Biochemist: An aspartate lies among aromatic rings on one helix of our target, a beta-ketoacyl synthase-like N-terminal domain-containing protein from Chitinophagaceae.

The target sequence is: MYNGEAYITGSCVIRNNRVYKDGALLWEAPQDQELPEFLRAGYDHFAGQYPKFHKMDPLSKLGWLATEVLLKDQPLSVPPERTGLVLANKSASLDTDLRYFDTVKDIASPALFVYTLPNIVMGEISIRHGFKGENAFFTMDTFDAAFIAGYVTQLFAEGAVSACICGWVEVMGPVYDVFLYRVEQQGAGVLFNTGNLQEIISI

The starting minibinder, of 81 residues, is: GRLIVFVKKDLSEEEKEEIKSFLEEKYPGLKIEFYYKNGFTFIDIDIDSLKDPAEFILLKIDVHEILKKKGLIVEFQANIN

Here is the predicted structure of the unmutated complex.
Amino acid sequence: MYNGEAYITGSCVIRNNRVYKDGALLWEAPQDQELPEFLRAGYDHFAGQYPKFHKMDPLSKLGWLATEVLLKDQPLSVPPERTGLVLANKSASLDTDLRYFDTVKDIASPALFVYTLPNIVMGEISIRHGFKGENAFFTMDTFDAAFIAGYVTQLFAEGAVSACICGWVEVMGPVYDVFLYRVEQQGAGVLFNTGNLQEIISI
Amino acid sequence: GRLIVFVKKDLSEEEKEEIKSFLEEKYPGLKIEFYYKNGFTFIDIDIDSLKDPAEFILLKIDVHEILKKKGLIVEFQANIN
């Protein structure tokens, strides 16, 4: 039962060809490395052994990879059936929408069409980890930490989840920014609130 | 099929008419209804008049852009078969 407190027990930030976990830089690729090669190198470095990754669009690759980093060797305190997933971004699936339009000029790609909804990234993550809790994908102009904190807190209060992964997965062409948090009802971490969400990503 | 958009706001009649008028002008044949429940306005769009997947993606982009310009937090759900 939710006792009115939840904690940010971990974080992952992928930004500027760098991967951070819990505020510490884990890995850095060359600054001029373009996103497709960055994602392939990150997969080889952190994950490996998941061939479906190579078929994902960039948005899904980013969310999936960040979740791998966030949870590597650090399982959540509750079963995946009790774990929620709440993501947001600015561009929705527009990056993939535009890639799909390029294929329509010749022969439309059914494989890309699958990824022309922003919530597909949650599906890829949930399939990988067995997450079956409540999930949602929101679009907003900038990361609204207060909205995310309120929404996830309400999921805990309603008993919809016992743990949650939440955050931001944004990509548009070569520009991206990704940060995920793991939120649990016990464990080492800071209180789950607006201020601490904002403080963690100020790197 | 249908495109259902959830907006975290009780949209005014003026806002609804602005959205409806723009979409109906650009996509003749759409049937658009608005409902409000549990803190969300549902924009329920019947997309049977759309001719192909590319036109659906254009509609989705247009809806997102209108709502983004209004500063609204949005969730999308679609059934396109």

How do they meet?

Structural biologist: Every structure and outcome here is a prediction, and none is measured. The binder's second helix lies against that aspartate, Asp97, and the target's Phe101 and Phe113, while its fourth strand pairs with the target strand at Thr139. Each variant is compared with the parent, the best design so far.

Biochemist: If the p.Pro53Val variant were made, would it lose grip on the target?

Structural biologist: Yes, its predicted grip loosens greatly. Binder Pro53, in the second helix, rests against target Phe113, and valine leaves no reliable binding pose. Both are nonpolar, so proline's ring shape or backbone constraint may matter.

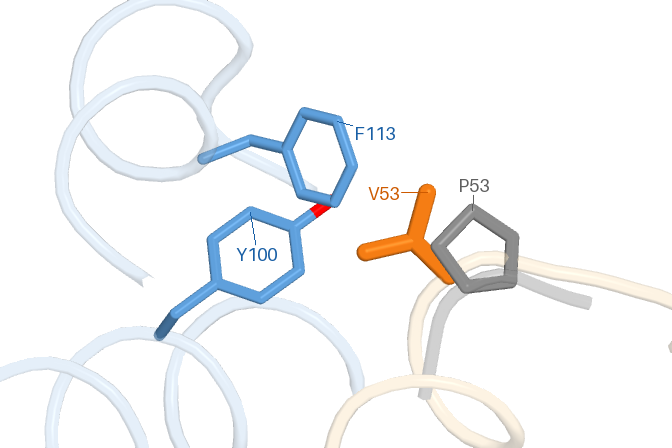
The p.Pro53Val edit near target Tyr100 and Phe113, with the old side chain gray, the new one orange and target residues blue. Dashes in these pictures mark polar contacts in a single prediction; the text goes by what most predictions agree on, which may be fewer bonds.

Biochemist: Is p.His64Asn worth pursuing?

Structural biologist: Not for binding, which is predicted to be about unchanged. The binder's helical histidine packs against target Thr139 and hydrogen-bonds to it. Asparagine keeps only the bond, while binder Lys68 gains one to the backbone of target Lys90, perhaps compensating. Histidine stays.

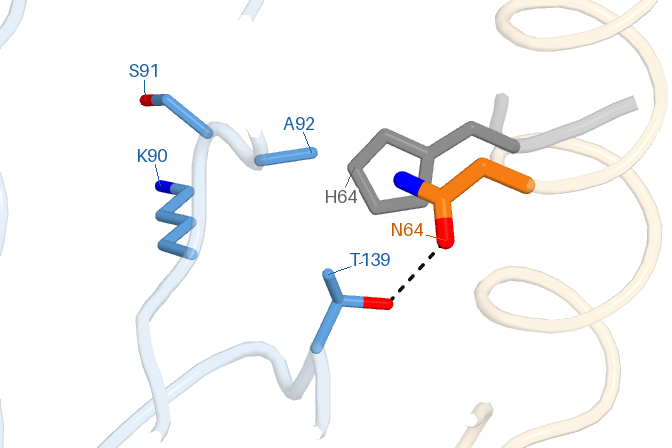
The p.His64Asn edit with target Lys90, Ser91, Ala92 and Thr139.

Biochemist: Tighter or looser binding after p.Leu58Lys?

Structural biologist: Much looser, as modelled. Leucine reaches from the binder helix to target Phe101, whereas the lysine variant cannot be placed with confidence. A charged tip probably suits that greasy surface poorly.

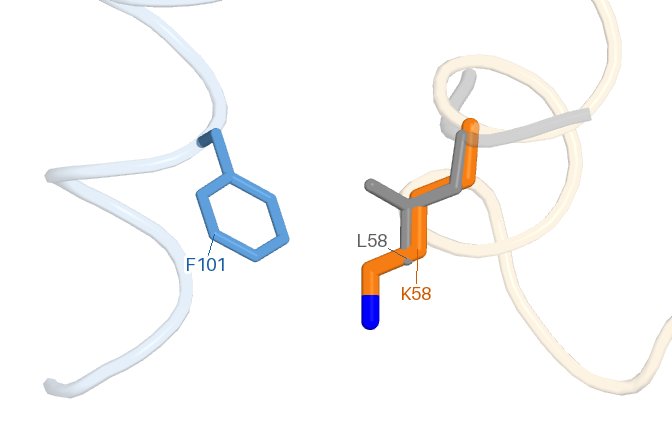
The p.Leu58Lys edit beside target Phe101.

Biochemist: Assume p.Ile57Arg is introduced. Is binding predicted to drop?

Structural biologist: Yes, it's predicted to drop sharply. This helical isoleucine nestles among target Asp97, Tyr100, Phe101, Phe113 and Thr116. Arginine could in principle pair with the aspartate, but no convincing pose emerges, suggesting it is too long and polar for this largely aromatic niche.

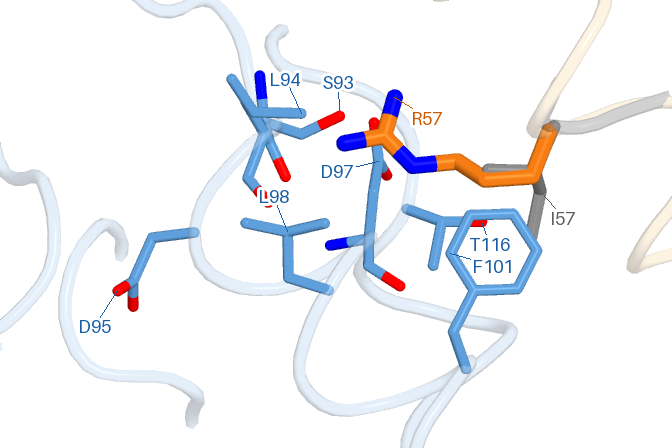
The p.Ile57Arg variant laid onto the parent's pose, with target residues including Asp97, Phe101 and Thr116.

Biochemist: Would p.Ile61His cost the binder grip?

Structural biologist: Yes, its grip is expected to loosen. One helical turn along, binder Ile61 meets target Leu94. Histidine leaves the docking uncertain, plausibly because a polar ring is a poorer partner for leucine.

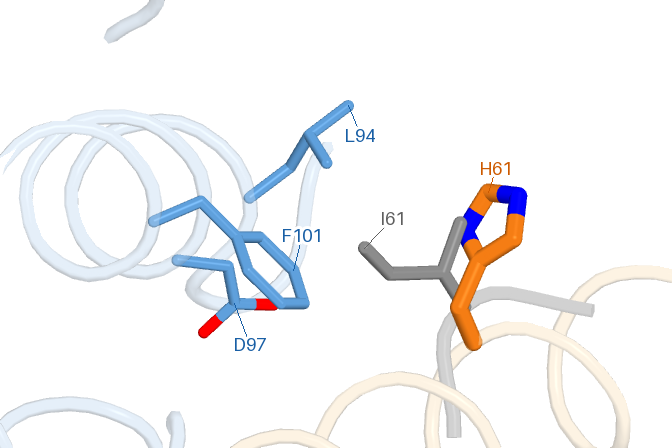
The p.Ile61His edit with target Leu94, Asp97 and Phe101.

Biochemist: Is p.Val74Phe worth pursuing for binding?

Structural biologist: Yes, it's predicted to bind far better, and it becomes the parent. This strand position keeps its backbone pairing with target Thr139 and trades another hydrogen bond to that residue for packing, so the ring may usefully cover the paired strands. Binder His64 also switches its hydrogen bond from Thr139 to the backbone of target Lys90, and binder Ala54 leaves target Phe101.

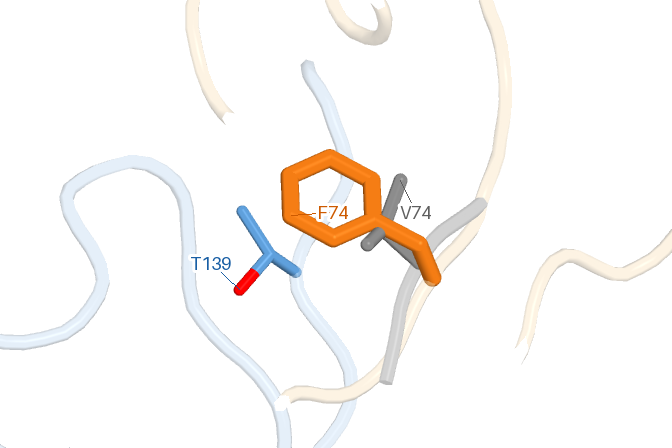
The p.Val74Phe edit beside target Thr139.

Biochemist: Tighter or looser after p.Ile80Phe?

Structural biologist: Tighter, by prediction, and the edit is carried forward. In the parent, this loop isoleucine has no consistent partner, while phenylalanine reaches target Phe113, probably a favorable meeting of rings. Binder Ala78 takes over from binder Phe56 against target Leu117, and binder Lys68 comes near the like charge of target Lys90.

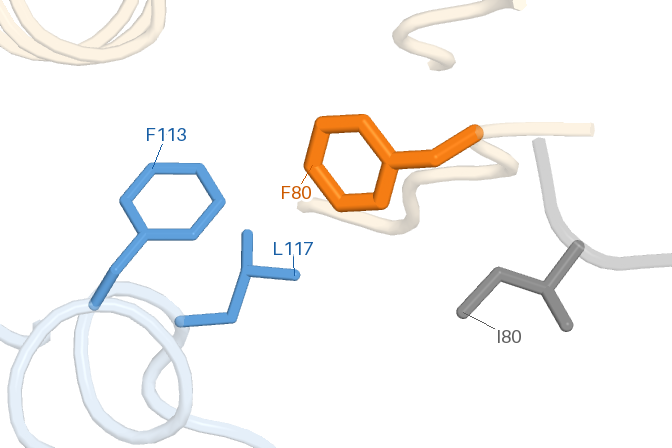
The p.Ile80Phe edit near target Phe113 and Leu117, with the old binder laid onto the new pose.

Biochemist: Suppose p.Phe74Ile is introduced. Does predicted binding drop?

Structural biologist: Yes, steeply. Isoleucine retains both backbone pairing and packing with target Thr139, so those contacts don't explain it. Elsewhere, binder Lys60 and Phe76 lose their packing against target Leu117 and Pro118, respectively, though binder Phe56 returns to Leu117 and the two lysines separate. Perhaps the ring helps seat the wider interface.

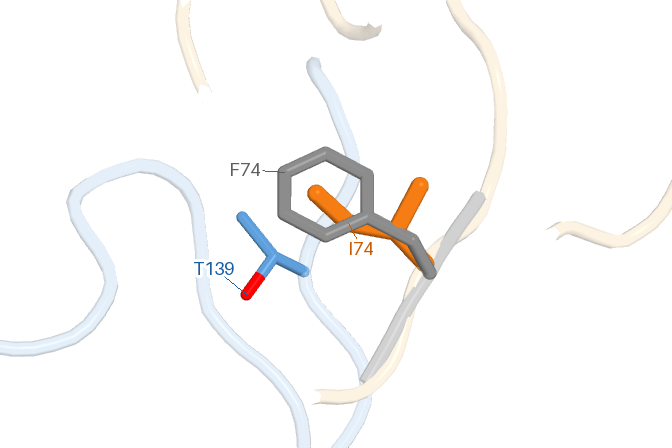
The p.Phe74Ile edit beside target Thr139.

Biochemist: If p.Ile73Phe were made, would it lose grip?

Structural biologist: Yes, its computed grip is far looser. From a binder loop, isoleucine fits against target Phe138, Met140 and Phe147. Phenylalanine keeps the latter two but exchanges Phe138 for the target's charged Asp144, and binder Glu75 also loses Phe138. The ring seems a poor shape for this hydrophobic patch.

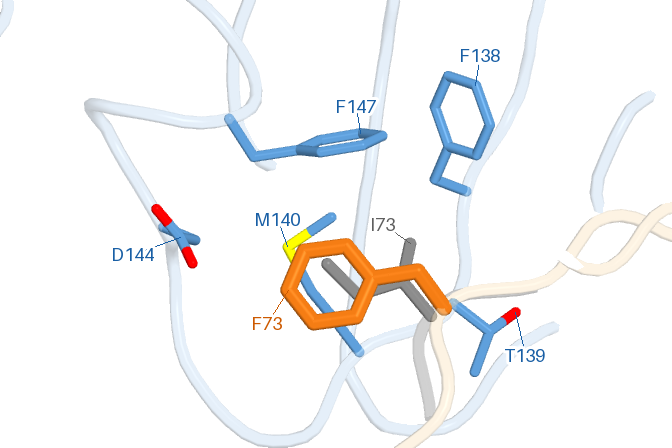
The p.Ile73Phe edit with target residues including Phe138, Met140, Asp144 and Phe147.

Biochemist: Does p.Lys68Glu merit pursuing?

Structural biologist: Not for binding; the prediction is about level, so lysine stays. On the binder helix, glutamate turns the like-charge encounter with target Lys90 into a salt bridge, but it also sits near target Asp141. One repulsion may simply replace another.

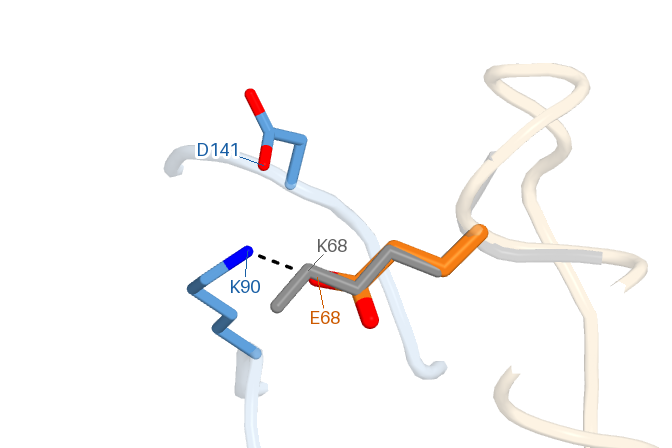
The p.Lys68Glu edit with target Lys90 and Asp141.

Biochemist: Tighter or looser after p.Glu75Val?

Structural biologist: Neither, really, as modelled, and the parent stands. Glutamate on the binder strand touches target Ala136, Phe137 and Phe138 and hydrogen-bonds to the Phe137 backbone. Valine keeps just Phe138, while binder Phe76 picks up target Ala92. The losses and gains may balance.

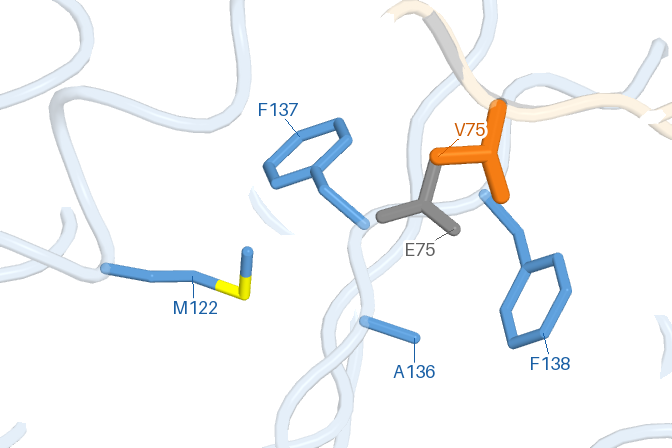
The p.Glu75Val edit with target Met122, Ala136, Phe137 and Phe138.

Biochemist: Assume p.Glu75Ile instead. Is binding predicted to drop?

Structural biologist: No, it's predicted to rise, making this the parent. Isoleucine likewise keeps only target Phe138, and binder Phe76 again gains target Ala92. The contacts don't distinguish it from valine, though its extra carbon may fill the space better.

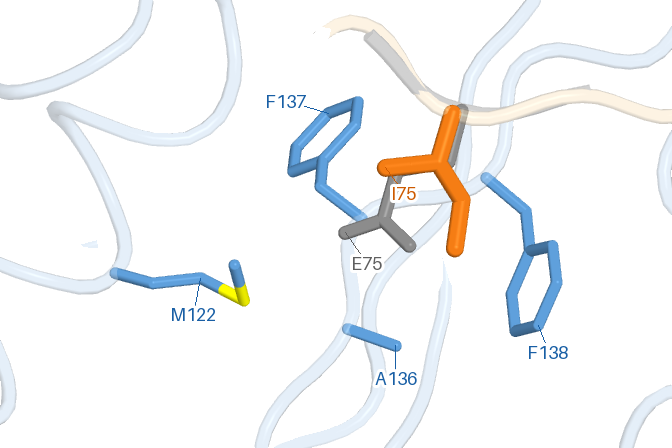
The p.Glu75Ile edit with target Met122, Ala136, Phe137 and Phe138.

Biochemist: Would the p.Lys60Val variant lose grip?

Structural biologist: Yes, its predicted grip loosens drastically. From the binder helix, lysine forms a salt bridge with target Asp97, hydrogen-bonds to target Ser93 and the Thr116 backbone, and lies against target Leu117. Valine yields no dependable pose, presumably because it lacks both the reach and the charge.

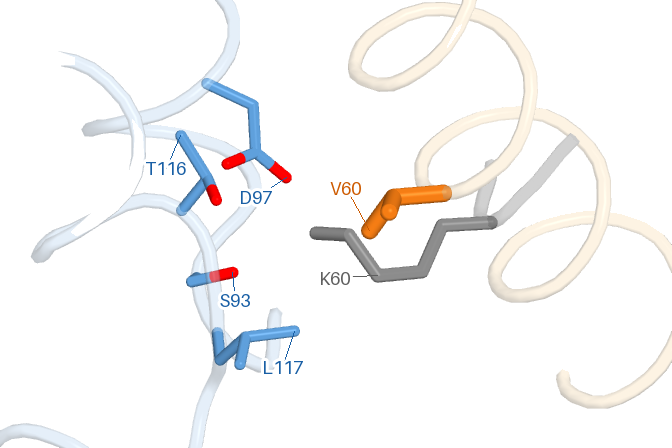
The p.Lys60Val edit with target Ser93, Asp97, Thr116 and Leu117.

Biochemist: Is p.Leu72Phe worth pursuing?

Structural biologist: Not for binding, which is expected to stay much the same. Either side chain at this binder loop position only grazes target Thr139, so extra bulk apparently adds little. Leucine stays.

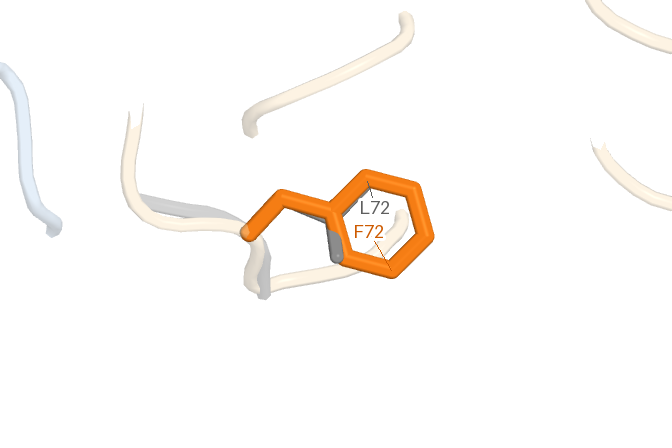
The p.Leu72Phe edit, with no target residue close enough to draw.

Biochemist: Tighter or looser after p.Leu72Gly?

Structural biologist: Far looser, the prediction says. Glycine merely brushes target Thr139 and Met140, while binder Lys60 and Phe76 lose their packing against target Leu117 and Pro118. Since leucine and phenylalanine both serve, a substantial side chain may brace the binder's own loop, which glycine would leave too flexible.

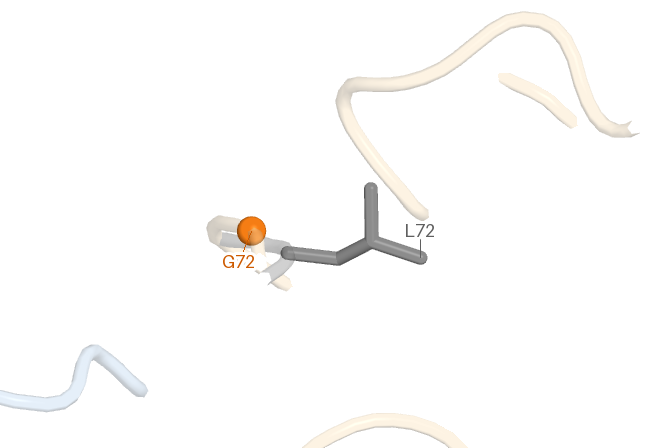
The p.Leu72Gly edit, with no target residue near enough to show.

Biochemist: Which design ranks best overall?

Structural biologist: The p.Val74Phe/p.Glu75Ile/p.Ile80Phe variant, which has a confidently modelled interface and is predicted to bind far better than the start.

Its sequence is: GRLIVFVKKDLSEEEKEEIKSFLEEKYPGLKIEFYYKNGFTFIDIDIDSLKDPAEFILLKIDVHEILKKKGLIFIFQANFN

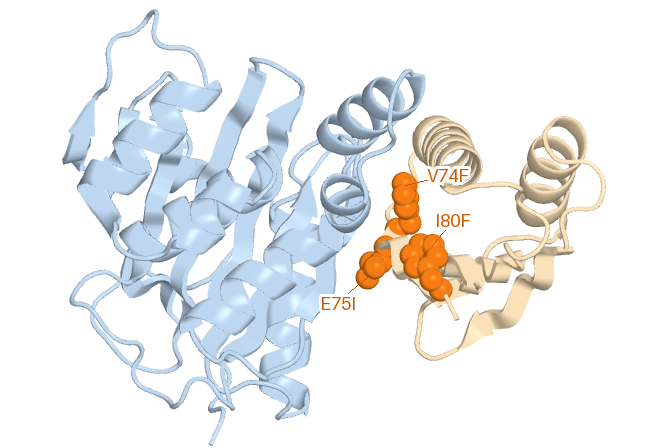
The whole final complex, with the target pale blue, the binder pale orange and side chains that differ from the start as orange spheres.

Biochemist: What does this target want from a binder?

Structural biologist: Along the binder helix, the predictions favor Lys60 reaching target Asp97, flanked by nonpolar Pro53, Ile57, Leu58 and Ile61 against target Phe113, Tyr100, Phe101 and Leu94. At the strand pairing, they favor aromatic Phe74 over target Thr139, between aliphatic Ile73 and Ile75 on target Phe138. They also prefer a ring at binder position 80 to meet target Phe113, and some bulk at 72.

In the binder, they argue against charged or polar replacements at 57, 58 and 61, valine at 53 or 60, and glycine at 72. Shape appears to count alongside greasiness: phenylalanine at 73 and isoleucine at 74 each sharply weaken predicted binding, although each is the favored residue next door.